# Reading a nanobody interface, side chain by side chain

Our starting design is a nanobody modelled against a bacterial GIY-YIG domain-containing protein. Every structure and binding outcome here is a computational prediction, and none comes from an experiment.

Target: MFYTYILASKRNGTLYIGVTNNLERRIYEHKNNLIPGFTLKYNIYLLVYYEQIPEINTAIKREKQLKKWNRKWKLDLIERVNPNWNDLSLNWIPASAGMTERENDNGIGF

Starting design: QVQLQESGGGLVQPGGSLRLSCAASGFIFGDYSMSWVRQAPGEGREWVSTIYDPDGFIYYADSVKGRFTIARDNVKNTLYLLMDSLKSDDTAVYYCAREVVGRPGGFYWGQGTQVTVSS

Predicted structure:
């Protein structure tokens, strides 16, 4: 499973778009300044959006597409599912657990 | 509460067609990417297709490309999977799914609809 993600410096702040096969590890690396370049320079660490994509070439196409979007489209994308710009990494269960949550609310989990 | 209910499954002959539906409620349907996932007996789950919000960017598994079409109707809050040229390998329970925001690998699922392709 691959992930296309958006980091922000703050609400309505500077954005960074990336792709990874391990979202938890990649976010840890960003937050601990282990990735030189743009995000380090501008203090961009909040995970505000991500998508799961099963195939690498599709994930790369998606990342490139999102990078070409104007700022308004990126902001709209974030705010549709994360209107408060929460850091989505703060309370998550690692992707290695991979199982459904809320089985009692939705019926069958995997 | 997020609720997803699949329908439209059934028994078809090889080469046949089916249209699956997923009725969605408890969230703003047009704000979320939606997926179809299938599970054959004794197998793991396979991601079939995803339609990404808002621009309609689409993933298809290689096993279904050119045969299946994902679609959504944001007025009816319904996700569709149009299946053509069905094969025995397409026999599975089909689920629609929405990501749990803030939980990578977490999904809301429906109850599933059985598709059986046999002669």
């Amino acid at each position: 499973m691959f992930y296309t993600y958006i980091l922000a410096s703050k609400r309505n702040g500077t954005l960074y778009i990336g792709v990874t096969n391990n979202l938890e590890r990649r976010i840890y690396e960003h937050k601990n300044n282990l990735i030189p370049g743009f995000t380090l320079k501008y203090n961009i660490y909040l995970l505000v959006y991500y998508e799961q994509i099963p195939e690498i070439n599709t994930a790369i196409k998606r990342e490139k597409q999102l990078k070409k979007w104007n700022r308004k489209w990126k902001l709209d994308l974030i705010e549709r599912v994360n209107p408060n710009w929460n850091d989505l990494s703060l309370n998550w269960i690692p992707a290695s657990a991979g199982m459904t949550e809320r089985e009692n609310d939705n019926g069958i989990g995997f | 509460q997020v609720q997803l209910q699949e329908s439209g499954g059934g028994l078809v002959q090889p080469g046949g067609s089916l249209r699956l539906s997923c009725a969605a409620s408890g969230f703003i349907f047009g704000d979320y990417s939606m997926s179809w996932v299938r599970q054959a007996p004794g197998e793991g789950r396979e991601w079939v297709s995803t339609i990404y919000d808002p621009d309609g960017f689409i993933y298809y598994a290689d096993s279904v490309k050119g045969r299946f079409t994902i679609a959504r109707d944001n007025v009816k809050n319904t996700l569709y999977l149009l299946m053509d040229s069905l094969k025995s390998d397409d026999t599975a329970v089909y689920y629609c799914a929405r990501e749990v925001v803030g939980r990578p690998g977490g999904f809301y699922w429906g109850q599933g609809t059985q598709v059986t392709v046999s002669s």

Numbering runs sequentially along each chain, without an antibody numbering scheme.

All three of the binder's variable loops meet the target. In CDR1, Asp31 and Tyr32 lie against the target's helical residues Arg80 and Val81. CDR2 spreads the rings of Tyr52, Phe57 and Tyr59 over a target segment running from a strand at Glu51 into a helix at Arg62. CDR3 hydrogen-bonds to the target's Tyr50 and Gln52, largely through its own backbone, and sets Pro104 among hydrophobic side chains. The framework also takes part, with Trp47 resting on the target's Met1 and Pro54.

Each trial modifies the best design so far, called the template, and is judged against it.

## Trial 1: F57N

Compared with the template, F57N produces far looser predicted binding. The binder's Phe57 lies across Thr58, Lys61 and Arg62 on a target helix. Lysine and arginine have charged tips, but their hydrocarbon stems make a good bed for an aromatic ring. Asparagine is probably too small and polar to cover that surface, although the variant cannot be placed reliably enough to check. Phe57 stays.

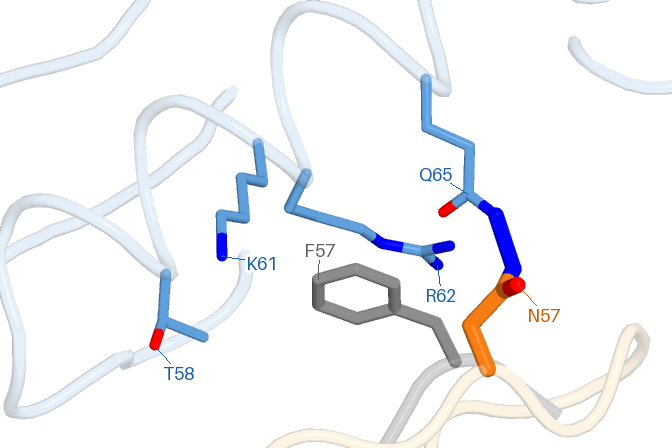
F57N beside the target's Thr58, Lys61, Arg62 and Gln65, with the old side chain gray, the new one orange and target residues blue. Throughout, dashed lines are the polar contacts of just the one model drawn; the text follows the consensus of the predictions, so the two can differ.

## Trial 2: Y32M, D53I and Y59T

Set against the template, Y32M, D53I and Y59T together come out worse in the prediction. The binder gives up the Tyr32 ring on the target's Val81, the Asp53 salt bridge to its Arg80, and the Tyr59 ring over its Pro54, Glu55 and Thr58. No dependable arrangement emerges for the variant, and the blame cannot be divided among the changes. None is kept.

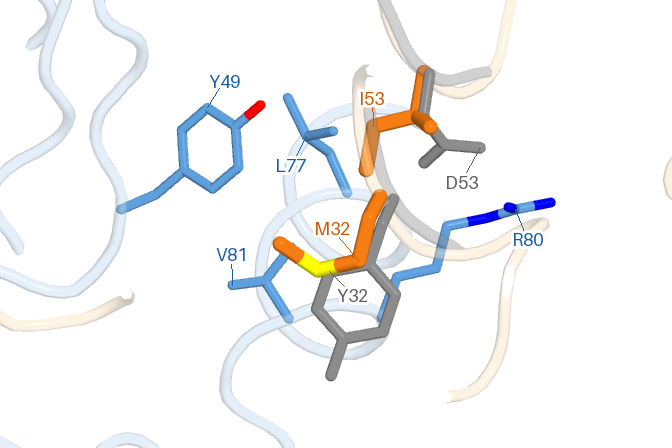
D53I and Y32M near the target's Tyr49, Leu77, Arg80 and Val81.

## Trial 3: Y52D, D55G and G105N

What Y52D, D55G and G105N produce is much weaker predicted binding. In the template, Tyr52 covers the target's Glu51 and Ile53, Asp55 pairs with its Arg62, and the Gly105 backbone bonds to its Gln52. Losing a ring, removing a charge or crowding a glycine position could each hurt, but the variant's placement is too uncertain to say which does. The template stands.

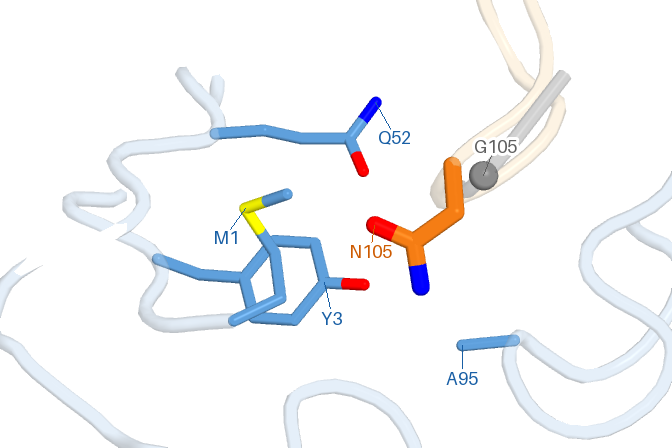
G105N, with the variant laid onto the earlier pose, near the target's Met1, Tyr3, Gln52 and Ala95.

## Trial 4: F107P

Our model suggests that F107P severely hinders recognition of the target. Phe107, in CDR3, leans on the target's Gln52, and with proline there the binder finds no convincing seat. Proline removes the aromatic face and also restricts the backbone, so either effect could be responsible. The change is dropped.

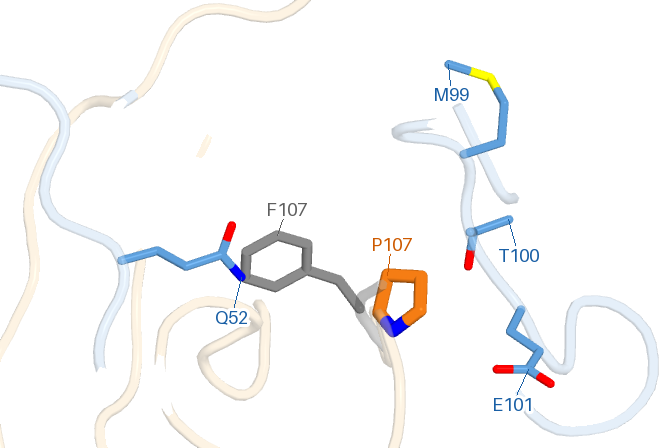
F107P, with the variant laid onto the earlier pose, near the target's Gln52, Met99, Thr100 and Glu101.

## Trial 5: D31N

With D31N in place, recognition of the target is expected to improve greatly. The binder's Asp31 forms a salt bridge with the target's Arg80. Asparagine stays against that arginine but hydrogen-bonds to its backbone instead.

The two side chains are nearly the same size, yet only the amide can readily donate a hydrogen bond to a backbone carbonyl. That bond plausibly locates CDR1 more precisely than a charge pair with a flexible side chain. D31N joins the template.

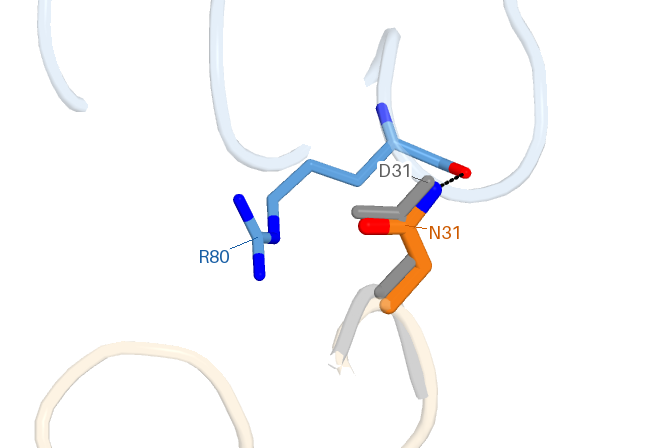
D31N beside the target's Arg80.

## Trial 6: G30S

The modelled grip of the G30S variant neither tightens nor loosens appreciably. Gly30 in CDR1 bonds to the target's Arg80 through its own backbone, and serine does the same. The added hydroxyl seems to contribute little, and the template keeps glycine.

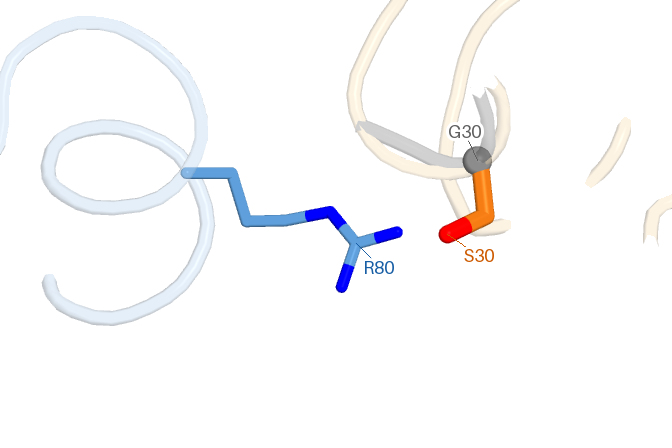
G30S beside the target's Arg80.

## Trial 7: Y32N

Relative to the template, Y32N produces far looser computed binding. The binder's Tyr32 rests on the target's Val81, which the shorter asparagine only grazes. Its neighbours Gly30 and Asn31 also lose their hold on the target's Arg80, suggesting that the ring positions this whole stretch of CDR1. New contacts with the target's Leu77 and Tyr3 do not compensate, so tyrosine stays.

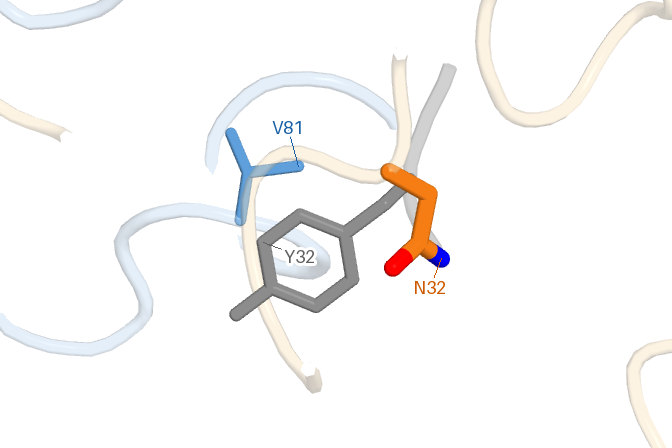
Y32N beside the target's Val81.

## Trial 8: N31D, G102V and R103A

For N31D, G102V and R103A versus the template, the predicted verdict is far worse. Back as aspartate, binder residue 31 still touches the target's Arg80 but loses the bond to its backbone. In CDR3, residues 102 and 103 release the target's Tyr50, which bonds to the binder's Val101, while Val102 pairs backbone to backbone with the target's Ile93.

Undoing D31N probably explains part of the loss, and the CDR3 rearrangement may add to it. All three changes are set aside.

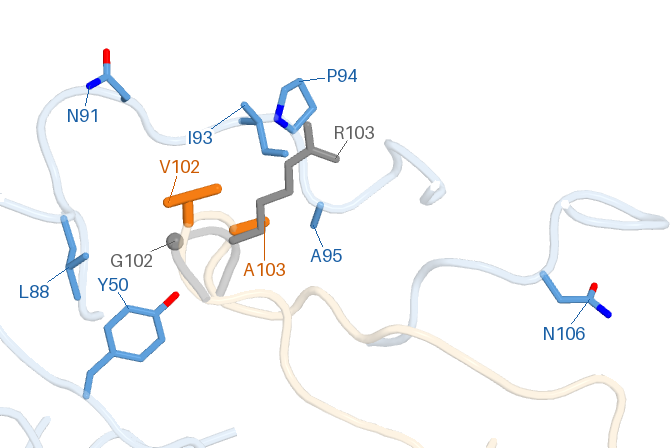
R103A and G102V among target residues including Tyr50, Leu88, Asn91 and Ile93.

## Trial 9: G30S, Y52F and D53T

What G30S, Y52F and D53T produce is essentially unaltered predicted binding. The binder's Ser30 keeps the backbone bond to the target's Arg80. Its Phe52 still covers the target's Glu51 and Ile53 but, lacking a hydroxyl, no longer bonds to Gln52 between them. Its Thr53 keeps a backbone bond to the target's Arg62 and gives up the Arg80 salt bridge.

Those lost polar contacts look dispensable, though a new bond from the binder's Gly102 to the target's Trp92 may offset some cost. The template is unchanged.

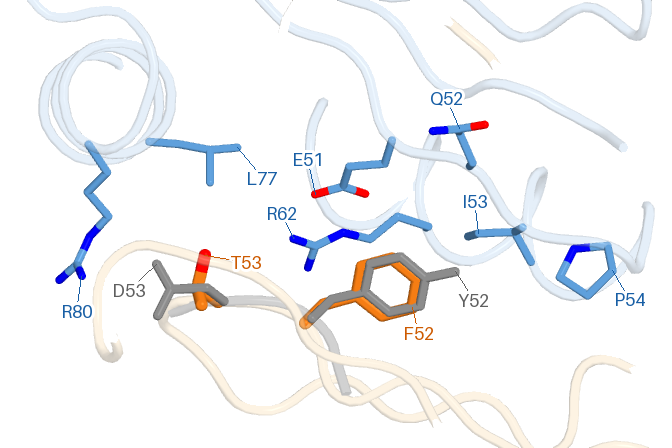
Y52F and D53T near target residues including Glu51, Gln52, Ile53, Arg62 and Arg80.

## Trial 10: Y108D

Our model suggests that Y108D hinders recognition. Tyr108 in CDR3 only brushes the target's Asn106 and Gly107, and aspartate makes no lasting contact. The binder shifts, and its Gly102 gains a backbone bond to the target's Trp92. These contacts do not explain the decline. Tyr108 is retained.

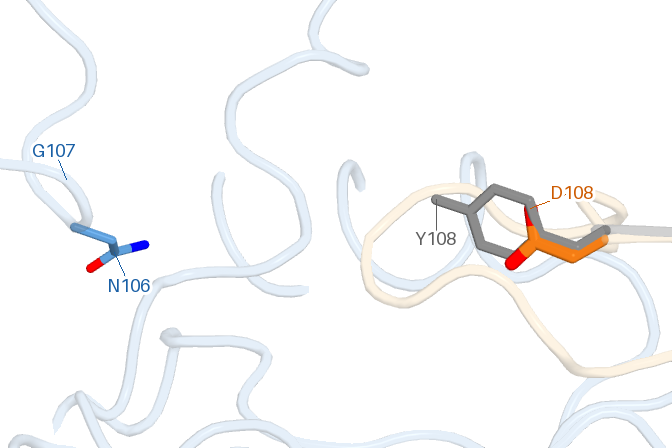
Y108D near the target's Asn106 and Gly107.

## Trial 11: Y32L

Should Y32L be made, recognition is predicted to deteriorate sharply. Leucine fails to keep the tyrosine's contact with the target's Val81, and the binder's Gly30 again loses its bond to the target's Arg80. CDR2 also slips off the target's Trp69 and Lys61.

Since a polar and a hydrophobic replacement both fare badly, the position seems to need the reach and shape of the ring. The template keeps Tyr32.

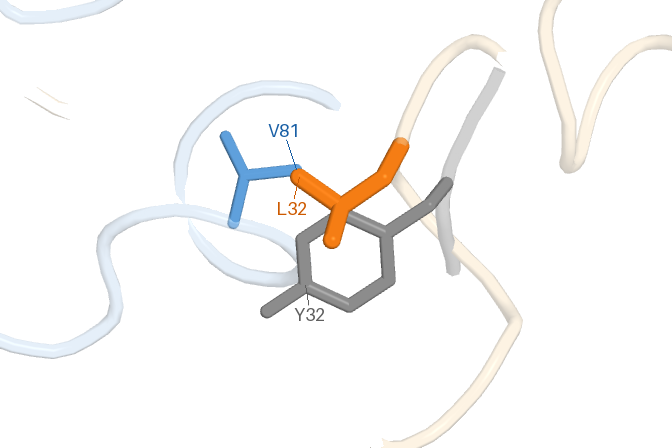
Y32L beside the target's Val81.

## Trial 12: G56D

The predicted grip of the G56D variant tightens. Gly56 in CDR2 has no stable partner, and aspartate only skims the target's Gln65. The binder settles differently, bringing its Asp53 against the target's Leu77, while its Asp55 loses both the salt bridge to the target's Arg62 and contact with Trp69.

The contacts offer no clear reason for the gain, though replacing a flexible glycine may favor a useful loop shape. G56D is carried forward alongside D31N.

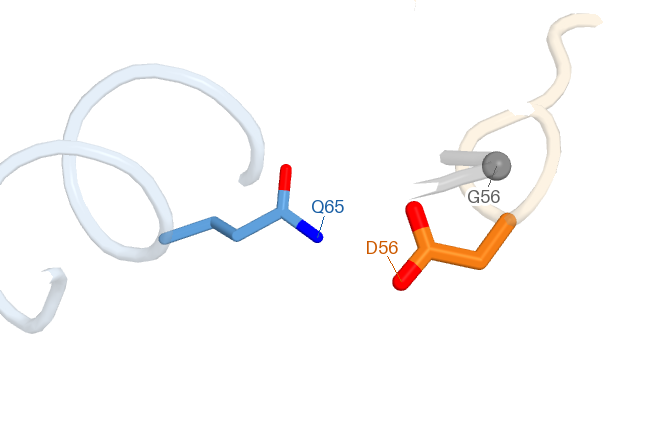
G56D beside the target's Gln65.

## Trial 13: G106E

Compared with the template, G106E produces roughly equivalent modelled binding. Glycine and glutamate at this CDR3 position both make only glancing contact with the target's Gln52. As the pose adjusts, the binder's Asp55 engages the target's Arg62, Gln65 and Trp69, while its Asp53 leaves the target's Leu77 and its Glu99 loses a bond to the Gln52 backbone. These exchanges may cancel or simply matter little. The template stays as it is.

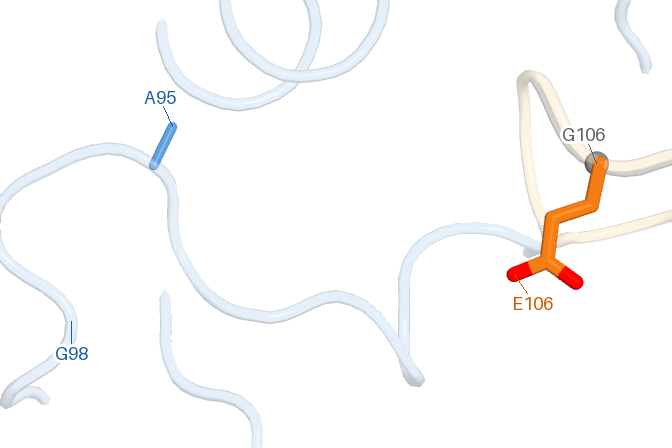
G106E near the target's Ala95 and Gly98.

## Trial 14: D53T

D53T, set against the template, comes out about the same in the prediction. Threonine preserves the backbone bond to the target's Arg62 but lets go of its Leu77 and Arg80, salt bridge included. The binder moves, and its Asp56 picks up a hydrogen bond to the target's Gln65. As in trial 9, a charge at binder position 53 appears optional. The template is not replaced.

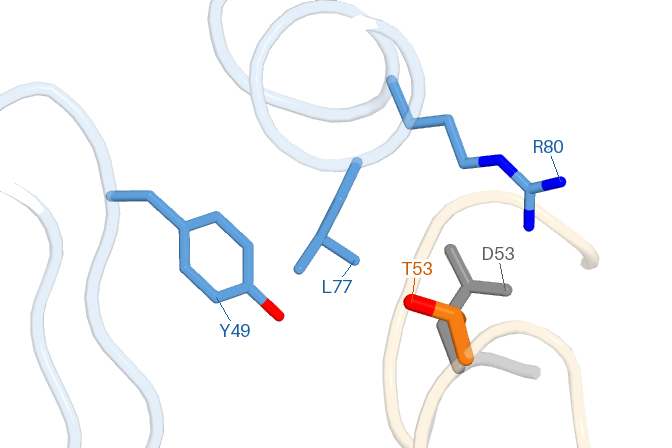
D53T near the target's Tyr49, Leu77 and Arg80.

## Trial 15: P104R

What P104R produces is far weaker computed binding. Pro104 in CDR3 nestles among the target's Tyr3, Leu23, Tyr50 and Trp92. Arginine keeps only Trp92 from that cluster and reaches the target's Glu24 for a salt bridge. Elsewhere, CDR3 loses hydrogen bonds to the target's Gln52 and contact with its Leu88.

A compact, nonpolar ring probably both fills this hollow and braces the loop, which a new charge pair cannot make up for. Proline stays.

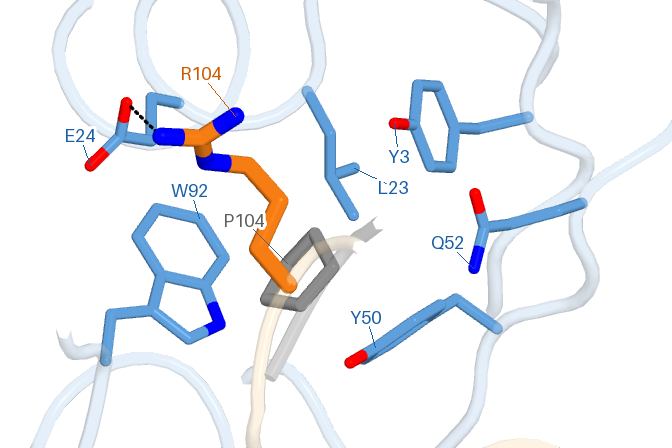
P104R among the target's Tyr3, Leu23, Glu24, Tyr50, Gln52 and Trp92.

## Trial 16: F107S

Our model suggests that F107S strongly hinders recognition. Without the binder's ring against the target's Gln52, there is again no trustworthy picture of the complex. Serine lacks the backbone restrictions of the proline in trial 4, so the simplest explanation for both results is the missing phenyl group. Phe107 remains.

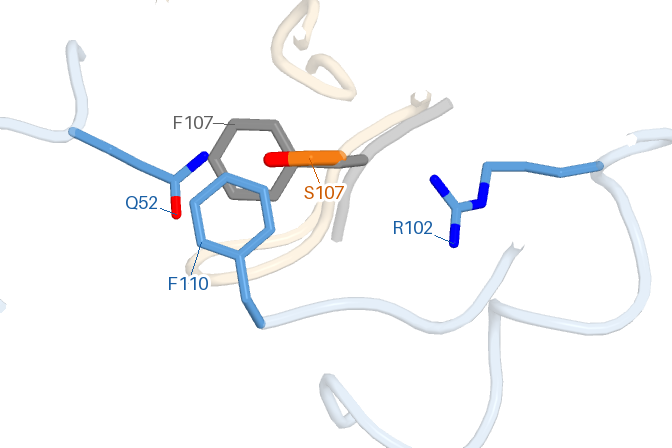
F107S near the target's Gln52, Arg102 and Phe110.

## Trial 17: S33P, D53T and G106E

With S33P, D53T and G106E made together, recognition is expected to improve. Ser33 in CDR1 lightly touches the target's Glu51, and proline adds an equally faint contact with its Tyr49. The binder's Thr53 keeps the backbone bond to the target's Arg62 while leaving Leu77 and Arg80. In the shifted pose, the binder's Glu106 has no regular partner, and its Glu99 loses the bond to the target's Gln52.

D53T and G106E are each neutral on this template, which hints that proline helps, perhaps by stiffening CDR1. But S33P is not tested alone, so the gain belongs to the combination. All three enter the template.

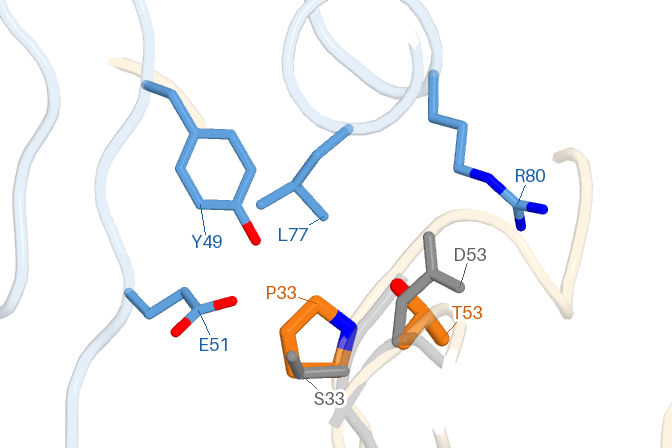
D53T and S33P near the target's Tyr49, Glu51, Leu77 and Arg80.

## Trial 18: N31S, F57V and G102L

The modelled grip of the variant carrying N31S, F57V and G102L loosens greatly. The binder's Ser31 touches the target's Arg80 without bonding to its backbone. Val57 meets the target's Gln65 in place of Thr58, Lys61 and Arg62. Leu102 trades bonds to the target's Tyr50 and Trp92 for contact with Asn91 and a backbone bond to Ile93.

The binder shifts too, drawing its Tyr52 off the target's Gln52 and Ile53. Any of the changes could contribute, and none is kept.

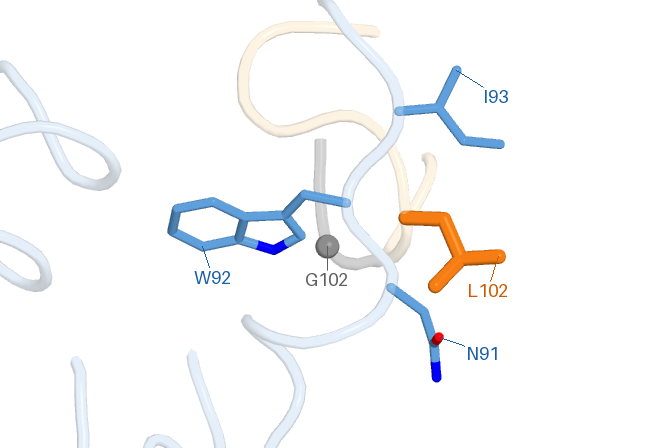
G102L, with the old binder laid onto the new pose, near the target's Asn91, Trp92 and Ile93.

## The final design

The best design of the series is the template from trial 17. It carries D31N, S33P, D53T, G56D and G106E, has a confidently modelled interface, and is predicted to bind far better than the start.

Final design: QVQLQESGGGLVQPGGSLRLSCAASGFIFGNYPMSWVRQAPGEGREWVSTIYTPDDFIYYADSVKGRFTIARDNVKNTLYLLMDSLKSDDTAVYYCAREVVGRPGEFYWGQGTQVTVSS

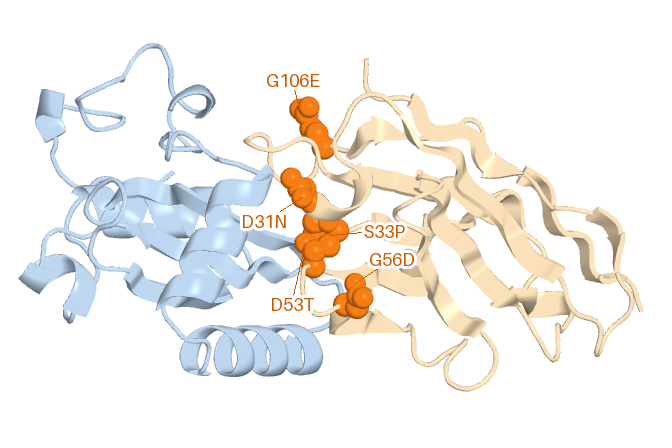
The whole final complex, with the target pale blue, the binder pale orange and side chains that differ from the start as orange spheres.

## What this target wants

The predictions favor aromatic rings at three binder positions: Tyr32 on the target's Val81, Phe57 across its Thr58, Lys61 and Arg62, and Phe107 on its Gln52. They also favor compact Pro104 in the hollow lined by the target's Tyr3, Leu23, Tyr50 and Trp92. The binder's Trp47, Tyr52 and Tyr59 extend the contact surface, though their individual worth is not isolated, and phenylalanine appears acceptable at 52.

Among polar contacts, the predictions lean toward hydrogen bonds involving backbone. Binder position 31 does best as asparagine, bonded to the backbone of the target's Arg80, and the CDR3 backbone runs along the target's Tyr50 and Gln52. Salt bridges seem to count for less. Binder positions 30, 53 and 106 tolerate the replacements tried, while Asp56 and the combination containing Pro33 help despite adding little direct contact.

The changes to avoid are those that strip the binder's rings at 32, 57 or 107, put a long charged side chain at 104, or swap Tyr108 for aspartate. Enlarging its Gly102 or Gly105 also looks risky, although that evidence comes only from combined changes.